Q: The target is cytidylate kinase from Hungatella hathewayi: MERAITISREFGSGGRELGVRLAESLGIPFYDKELISMAAEESDMPEDAFLHYDENMPLIKDPLDRHFYSPFSSIYQVPMSDQIFLAQSRVIRKLAEQGPCVIVGRCADMVLENSVNLFIYAKMKDRIRRMNSLETGVDPVKMESRIREVDRKRKDYYQYYTGNEWGKAQNYHLSLESGLVGVDGCLKAVLAYLESVQ

The starting binder is a nanobody: DVQLVESGGGVVQPGGSLRLSCVASGYTSSLEMNGWYRQAPGKEREKVAHIISKRLINYADSAKGRFTISRDESKNTVYLQMNSLRPEDTAAYYCRAIFDYPYTSYWGQGTLVTVSS

Structure prediction before any mutation:
């Protein structure tokens, strides 16, 4: 396997779990939260900032936006979201140069020019069921709201930086619905697809 | 010293076209991101478009389908081609560049675009 594999995913679809298991099956590194620590170290910025702005776009009413609109106070300041995106992008490119790997989110499908790009989705009911089995005691109504908020943030982030529609099948090499076949079924499908990749 | 110099602004009738240019000089670190922003009188400065690594291009809704951002590496120039101009596009247009070491942004002085009958 010569290429990086990127996984974009709806919250609760099992896409991250698929990524972990795919990396294990192929014997290659898996990157998700590790991108945060690596980017913070490379950019000499605090890790707490990366946690807050990870997969978030700049907000117009953010205090940093007020400095952004002032020519004297914002000449040398970059919105924190942009700094974090650029730092993570450099790390993603560096890791993909070192060898095949699995990378979750962070626009890696567009940052990398030669990756195999996956999108993992599922019906809301299946995502609620999966998340409730993982996080007991959460009200199902609150879980749906949380899922929609995370998906909205991921969509806004992806579209803000790349200009492409998040989750549109034509923007990915393989899009898989995980509710019917489970993560195990998705893994088999991905492995079969990879056998045909040059 | 990093300098960004915009040009190409002017007065144009509705439906007309302008091409803005922004030439960058004086930098030693990697250019990561270019953007075009605009500020109409009495309004906040807003993003019109950005380009990252030639592949990641986004437009404000007001610009989609009418404006095109591009970069010519051989001339160290970023462009904004503006077609089908409308009176509400009247603004000062600013070029922005972001470099990776340190993560700093630089702005041009701006070029005025006036769209009027």
């Amino acid at each position: 396997m010569e290429r990086a594999i990127t996984i974009s995913r709806e919250f609760g679809s099992g896409g991250r779990e698929l990524g972990v298991r795919l990396a294990e099956s192929l014997g290659i590194p898996f990157y998700d939260k590790e991108l945060i620590s690596m980017a913070a170290e490379e950019s000499d910025m605090p890790e707490d900032a990366f946690l807050h702005y990870d997969e978030n776009m700049p907000l117009i009413k953010d205090p940093l936006d007020r400095h952004f609109y002032s020519p004297f106070s914002s000449i040398y300041q970059v919105p924190m979201s942009d700094q974090i995106f650029l730092a993570q992008s450099r790390v993603i490119r560096k890791l993909a140069e070192q060898g095949p790997c699995v990378i979750v989110g962070r626009c890696a499908d567009m940052v990398l020019e030669n990756s195999v790009n996956l999108f993992i989705y599922a019906k809301m009911k299946d995502r609620i069921r999966r998340m409730n089995s993982l996080e007991t005691g959460v009200d199902p109504v609150k879980m749906e709201s949380r899922i929609r908020e995370v998906d909205r943030k991921r969509k806004d982030y992806y579209q803000y930086y790349t200009g492409n529609e998040w989750g549109k099948a034509q923007n990915y090499h393989l899009s898989l619905e995980s509710g019917l076949v489970g993560v195990d079924g998705c893994l088999k499908a991905v492995l079969a697809y990879l056998e045909s990749v040059q | 010293d990093v300098q960004l110099v915009e040009s190409g602004g002017g007065v144009v009738q509705p439906g007309g076209s302008l091409r803005l240019s922004c030439v960058a000089s004086g930098y030693t670190s990697s250019l990561e991101m270019n953007g075009w922003y605009r500020q109409a009188p009495g309004k906040e400065r807003e993003k019109v478009a950005h380009i990252i690594s030639k592949r990641l291009i986004n437009y404000a809704d007001s610009a989609k389908g009418r404006f095109t951002i591009s970069r010519d590496e051989s001339k160290n120039t970023v462009y904004l081609q503006m077609n089908s101009l409308r009176p509400e596009d009247t603004a000062a247009y600013y070029c922005r560049a972001i470099f990776d070491y340190p993560y700093t942004s630089y702005w041009g002085q701006g070029t005025l675009v006036t769209v009027s009958s």

Where do they meet?

A: Structures and binding outcomes here are all computed, not measured, and numbering is sequential rather than by an antibody scheme. The binder's CDR2 lies against target Phe85, Met110 and Tyr160 to Thr162. CDR3 reaches from target Tyr76 to the helix bearing Asp82, Leu86 and Arg90. This design is the first reference, meaning the best so far.

Q: What does the first step, R55L+L56T in CDR2, do?

A: Binder Arg55 hydrogen-bonds to the backbone of target Met110 and Leu112, while Leu56 rests on target Phe85, Met110, Tyr161 and Thr162. The modelled interaction gets far weaker, with no reliable pose. Leucine's side chain cannot donate hydrogen bonds and threonine offers less hydrophobic surface, so either could be responsible.

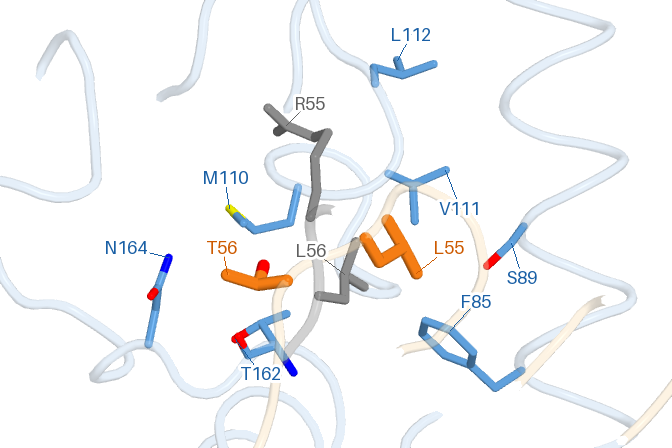
R55L+L56T laid onto the earlier pose near target Phe85, Met110 and Leu112, with old side chains gray, new ones orange and target residues blue. Dashes in these pictures mark polar contacts in a single prediction; the text follows the consensus of the predictions, so the two can differ.

Q: And H50A+R55I+Y103F?

A: Besides Arg55, this replaces binder His50, bonded to the backbone of target Tyr160 and Tyr161, and CDR3's Tyr103, bonded to that of target Ala87. The predicted effect is strongly negative, and the binder cannot be placed confidently. Losing three hydrogen-bonding side chains together may be too much.

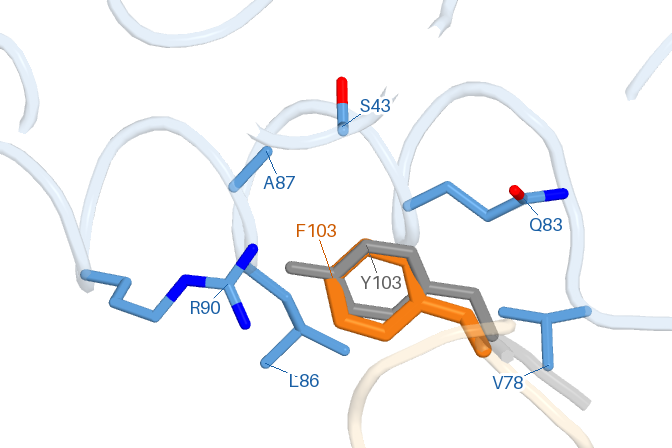
Y103F with target Gln83, Leu86 and Ala87.

Q: What about L56S+Y103L+Y106W?

A: Binder Leu56 occupies its hydrophobic patch, Tyr103 lies on target Gln83, Leu86 and Ala87, and Tyr106 on target Tyr76. This variant is expected to be a weaker binder. Ser56 only grazes the patch, Leu103 loses the backbone bond and Trp106 merely brushes target Ile75, suggesting poorer packing overall.

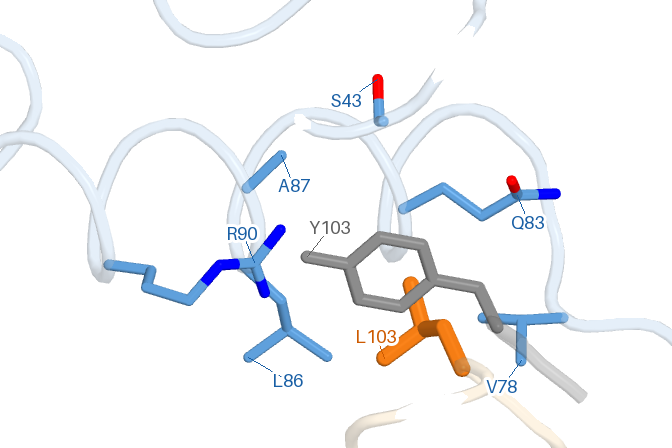
Y103L with target Gln83, Leu86 and Ala87.

Q: How does S30P+L56M fare?

A: Binder Ser30, in CDR1, has no lasting contact, while Leu56 touches target Phe85, Met110, Tyr161 and Thr162. The modelled interaction gets stronger, making this the reference. Met56 settles on target Met110, Val111 and Thr162, and binder Ile52 gains target Tyr161. Flexible methionine may fit better, though Pro30 could help by stiffening its loop without touching the target.

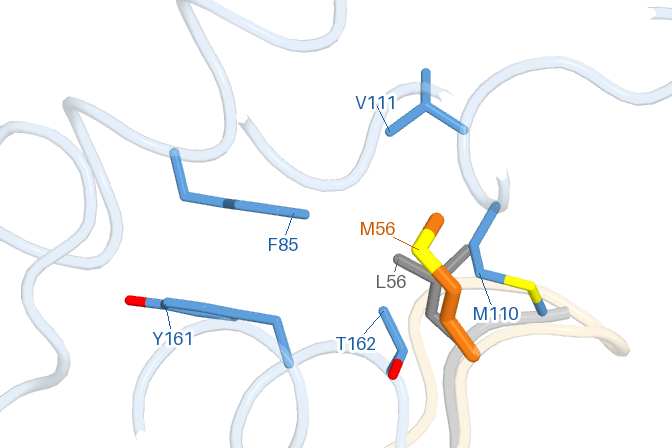
L56M with target Met110, Val111 and Thr162.

Q: What happens with R55M+I98V?

A: In this reference, binder Arg55 bonds to the backbone of target Asp109, Met110 and Leu112, and CDR3's Ile98 touches target Val78. The pair is predicted to weaken binding. Val98 keeps its contact but Met55 hardly engages, which points to arginine's lost hydrogen bonds.

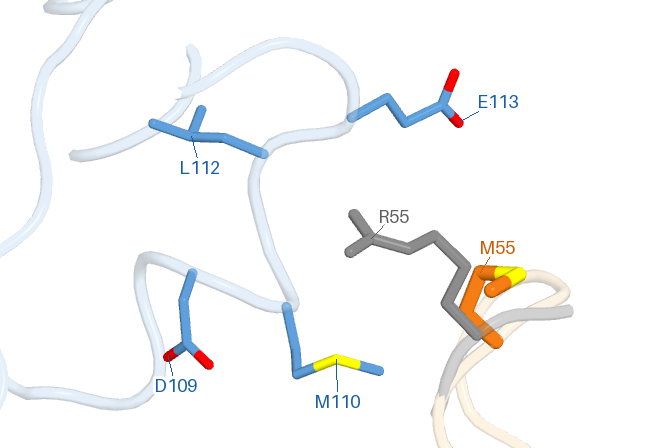
R55M with target Asp109, Met110 and Leu112.

Q: And D100S+T104M, in CDR3?

A: Binder Asp100 forms a salt bridge with target Arg90, and Thr104 skims target Tyr76 and Val78. Predicted binding is essentially unchanged, so the reference stays. Both new side chains make only glancing contact, and the bridge appears dispensable.

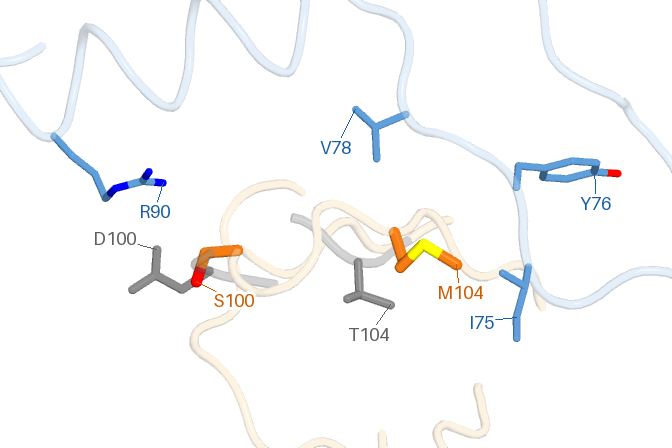
D100S+T104M with target Ile75, Tyr76, Val78 and Arg90.

Q: What comes of Y101K+Y103N+S105E?

A: Binder Tyr101 contacts target Ser43 and Asp44, Tyr103 hydrogen-bonds to target Ala87 and Arg90, and Ser105 lightly touches the target's Ile75 to Val78. Together the substitutions are predicted to boost binding, and they become the reference. Lys101 and Asn103 touch little, but Glu105 lies along target Tyr76, Gln77 and Val78. Binder Glu32 gains a bridge to target Arg90, and Ile98 gains target Leu86. The loop may sit better, though no single substitution can take credit.

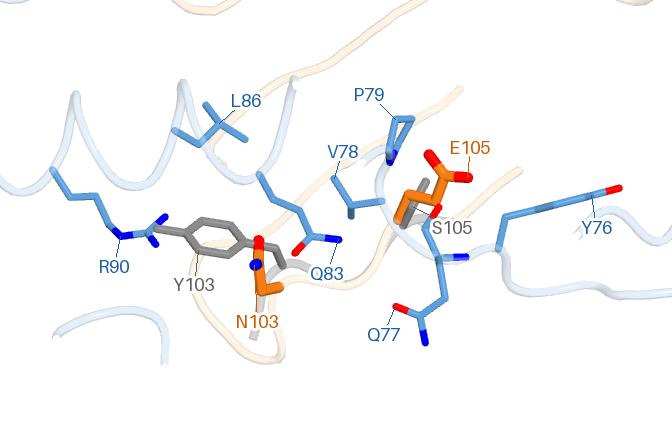
Y103N+S105E with target Tyr76, Gln77, Val78 and Gln83.

Q: What about M33R+R55F?

A: Binder Met33, in CDR1, just reaches target Asp82, and Arg55 holds its three backbone partners. The pair is predicted to diminish binding sharply, leaving no trustworthy pose. Phenylalanine cannot replace arginine's hydrogen bonds, and Arg33 might also crowd the interface.

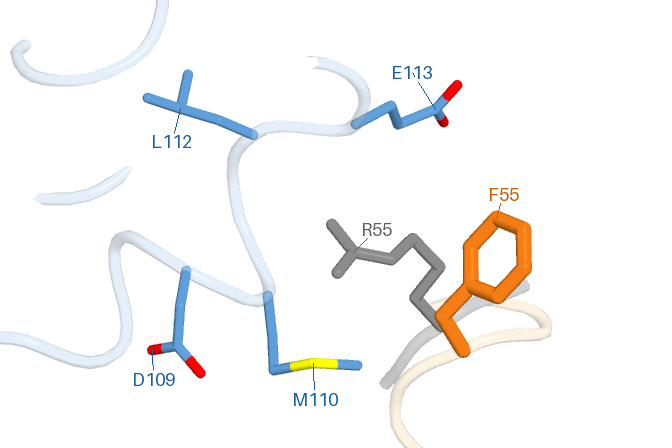
R55F with target Asp109, Met110 and Leu112.

Q: And R96K+D100Y+N103R?

A: Binder Arg96 pairs with target Asp82 and Asp100 with target Arg90, while Asn103 grazes target Val78 and Gln83. The predicted effect is neutral, and the reference stands. Lys96 preserves the salt bridge, Tyr100 bonds to target Glu42, and Arg103 to target Ser43's backbone. These gains may only offset the lost Arg90 bridge.

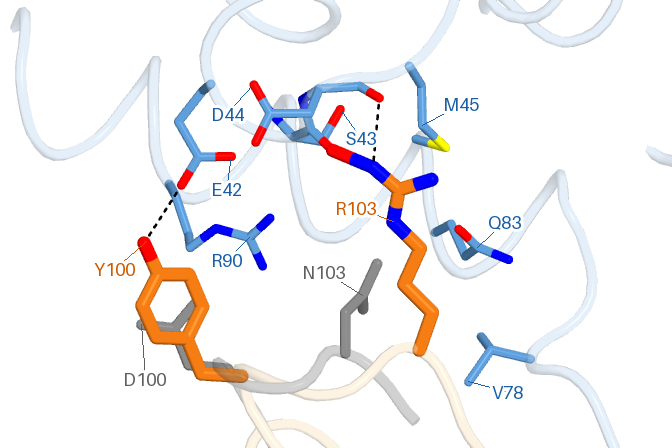
D100Y+N103R with target Glu42, Ser43 and Arg90.

Q: How does M33Y+E105Y do?

A: Binder Met33 is at the edge of target Asp82, and Glu105 lies along target Tyr76 to Val78. The modelled interaction gets weaker. Tyr33 adds little, while Tyr105 keeps Val78 but trades the other two for target Gln83. Leaving that strand may be the cost.

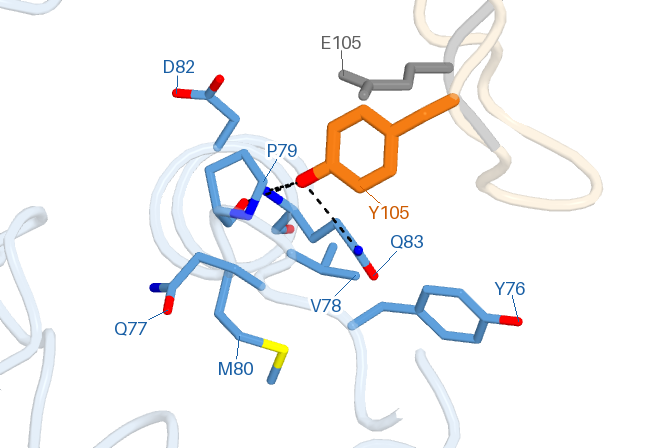
E105Y with target Tyr76, Val78 and Gln83.

Q: What does I57F+I98F do?

A: Binder Ile57 makes a backbone-to-backbone bond with target Thr162, and Ile98 rests on target Val78 and Leu86. Predicted binding holds about level, so neither is kept. Phe57 makes only light contact, and Phe98 sits on target Gln83 and Leu86. The rings seem tolerated without improving the fit.

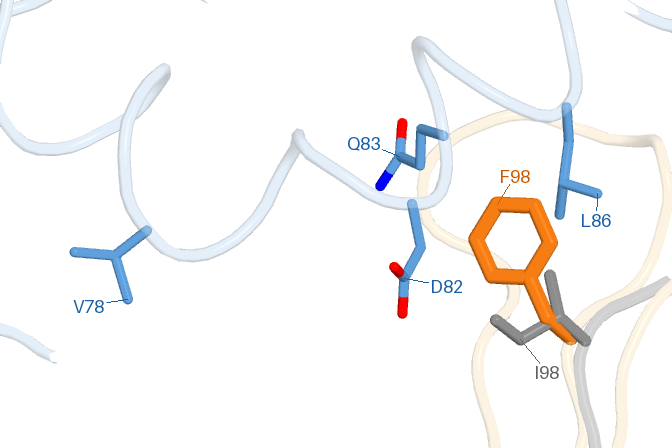
I98F with target Val78, Gln83 and Leu86.

Q: And R55G+D100K?

A: Binder Arg55 bonds to the target backbone around Met110, and Asp100 pairs with target Arg90. The result is expected to be a weaker binder. Gly55 retains only faint contact, and Lys100 puts a positive charge beside Arg90. Lost bonds and repulsion could both contribute.

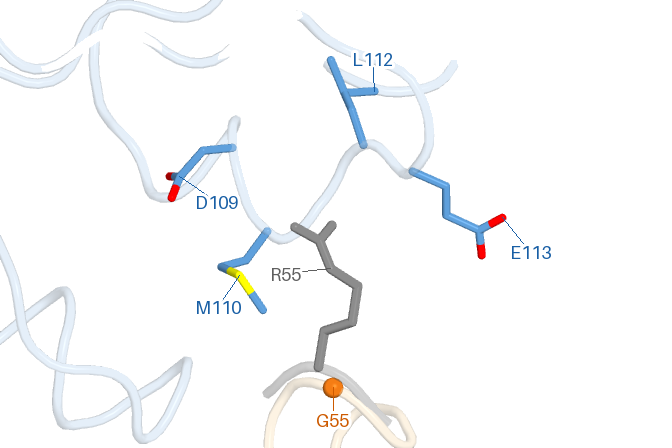
R55G with target Asp109, Met110 and Leu112.

Q: What about I52A+I98L+N103R?

A: Binder Ile52 covers target Phe85, Ile98 touches target Val78 and Leu86, and Asn103 has little contact. The predicted effect is negative. Leu98 keeps both partners and Arg103 again reaches target Ser43, but Ala52 nearly loses Phe85. The pose shifts, and binder Glu32 loses its bridge to target Arg93. Shrinking residue 52 is a plausible cause.

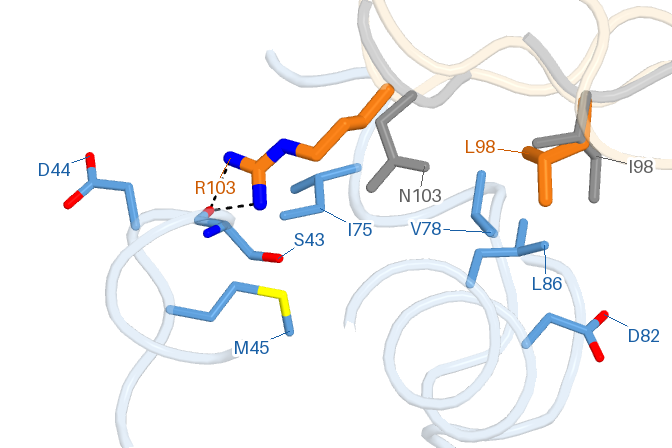
I98L+N103R with target Ser43, Val78 and Leu86.

Q: How about M56W+E105Y?

A: Binder Met56 nestles against target Met110, Val111 and Thr162, and Glu105 against target Tyr76 to Val78. The modelled interaction gets much weaker, with no dependable pose. Tyr105 still allowed a pose alongside M33Y, so tryptophan's bulk is the likelier cause of the larger drop.

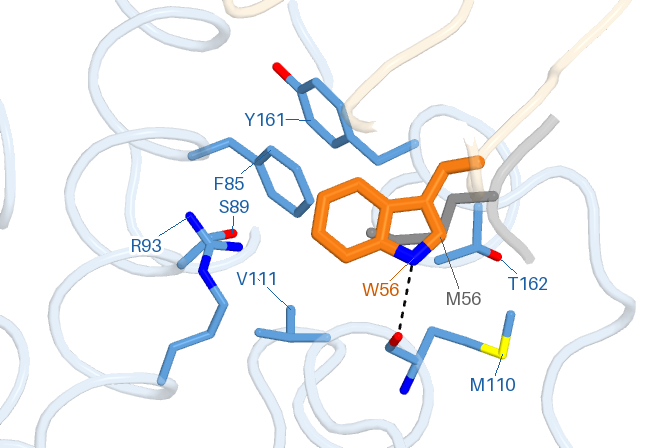
M56W with target Phe85, Met110, Val111 and Thr162.

Q: And M33K+R96Y?

A: Binder Met33 brushes target Asp82, which Arg96 holds in a salt bridge. Predicted binding hardly moves, and the reference remains. Lys33 takes over the bridge while Tyr96 meets target His67. Asp82 apparently accepts a positive partner from either position.

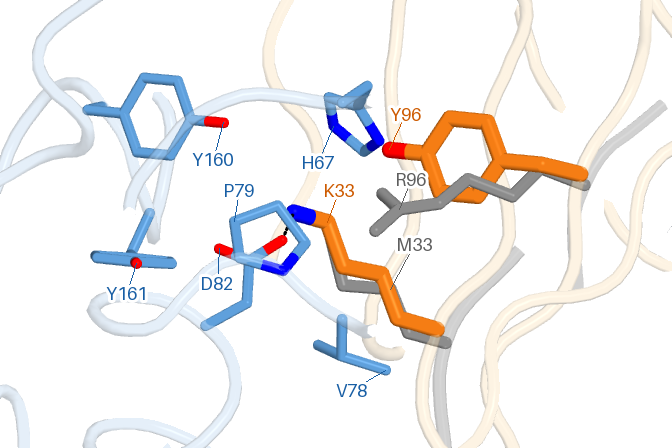
M33K+R96Y with target His67 and Asp82.

Q: What happens with P102S+T104I?

A: Binder Pro102 has no consistent contact, and Thr104 skims target Tyr76 and Val78. The pair is predicted to strengthen binding and becomes the reference. The pose shifts, with Ile104 against target Ile75 and Ser102 just reaching target Val78. Binder Ile52 regains target Tyr161, though Asp100 loses its bridge and Arg55 its bond to target Leu112. Added hydrophobic contact, a freer loop or both may explain the gain.

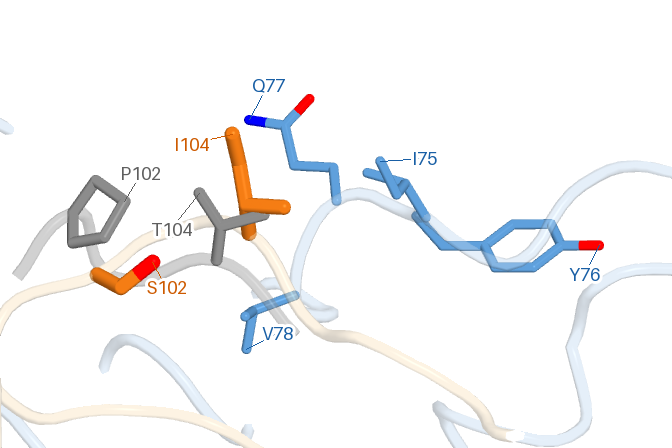
P102S+T104I with target Ile75, Tyr76 and Val78.

Q: And D100A+K101P+E105Q?

A: Binder Asp100 now grazes target Arg90, Lys101 lies against it, and Glu105 pairs backbones with target Tyr76. The predicted effect is negligible, so the reference holds. Ala100 touches nothing steadily, and Pro101's backbone bonds to Arg90. Gln105 keeps the pairing and adds bonds to target Ser74 and Gln77, suggesting that charge is not essential there.

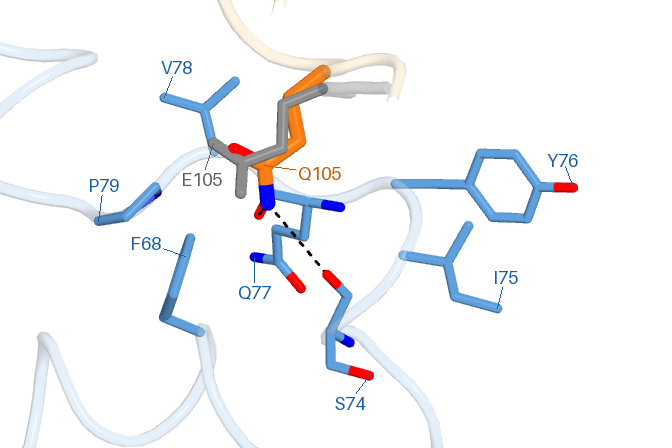
E105Q with target Ser74, Tyr76 and Gln77.

Q: What does R55G+E105D do?

A: Binder Arg55 bonds to the backbone of target Asp109 and Met110, and Glu105 contacts target Tyr76 and Val78. The change is predicted to diminish binding. The pose shifts, and Asp105 keeps its strand contacts while Gly55 scarcely touches the target. Losing arginine is again the likelier explanation.

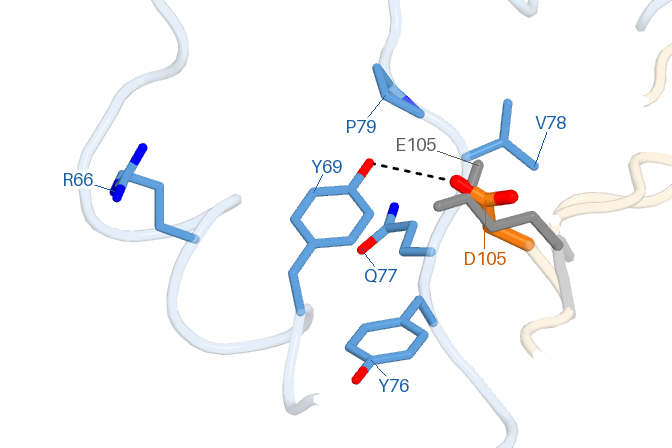
E105D with target Tyr76, Gln77 and Val78.

Q: Which design is best overall?

A: The reference carrying S30P+L56M+Y101K+P102S+Y103N+T104I+S105E has a confidently modelled interface and is expected to be a far stronger binder than the start: DVQLVESGGGVVQPGGSLRLSCVASGYTSPLEMNGWYRQAPGKEREKVAHIISKRMINYADSAKGRFTISRDESKNTVYLQMNSLRPEDTAAYYCRAIFDKSNIEYWGQGTLVTVSS

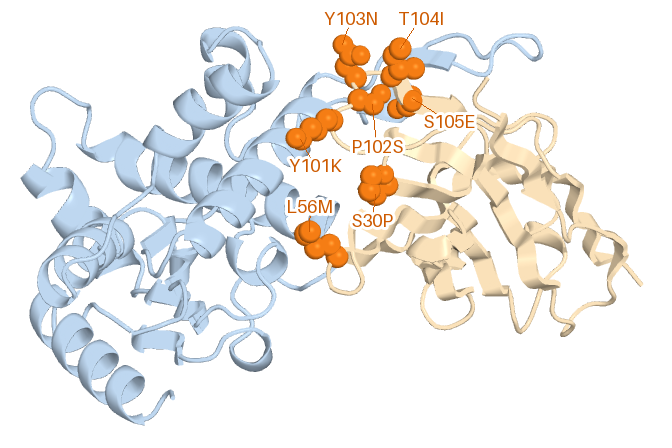
The final complex, target pale blue and binder pale orange, with side chains that differ from the start as orange spheres.

Q: What does this target want from a binder?

A: In CDR2, the predictions favor Arg55 donating hydrogen bonds to the target backbone around Met110. Every variant lacking it fares worse, although each carries other substitutions too. They also favor flexible, hydrophobic Met56 against target Met110 and Val111, Ile52 covering target Phe85, and His50 and Asn58 bonding to the backbone around target Tyr160.

In CDR3, they favor a loop running along the target's Ser74 to Val78, with backbone bonds from binder Asn103, Glu105 and Trp107. Hydrophobic side chains suit position 104, on target Ile75, and position 98, on target Leu86. Glutamate or glutamine fits at 105. The favored designs also give target Asp82 a positive partner, and target Arg90 and Arg93 an acidic one, binder Glu32.

The predictions argue against replacing Arg55, shrinking residue 52, and placing a small polar or very bulky residue at 56. Tyrosine at 105 and a positive charge at 100 also look unfavorable, though neither is tested alone.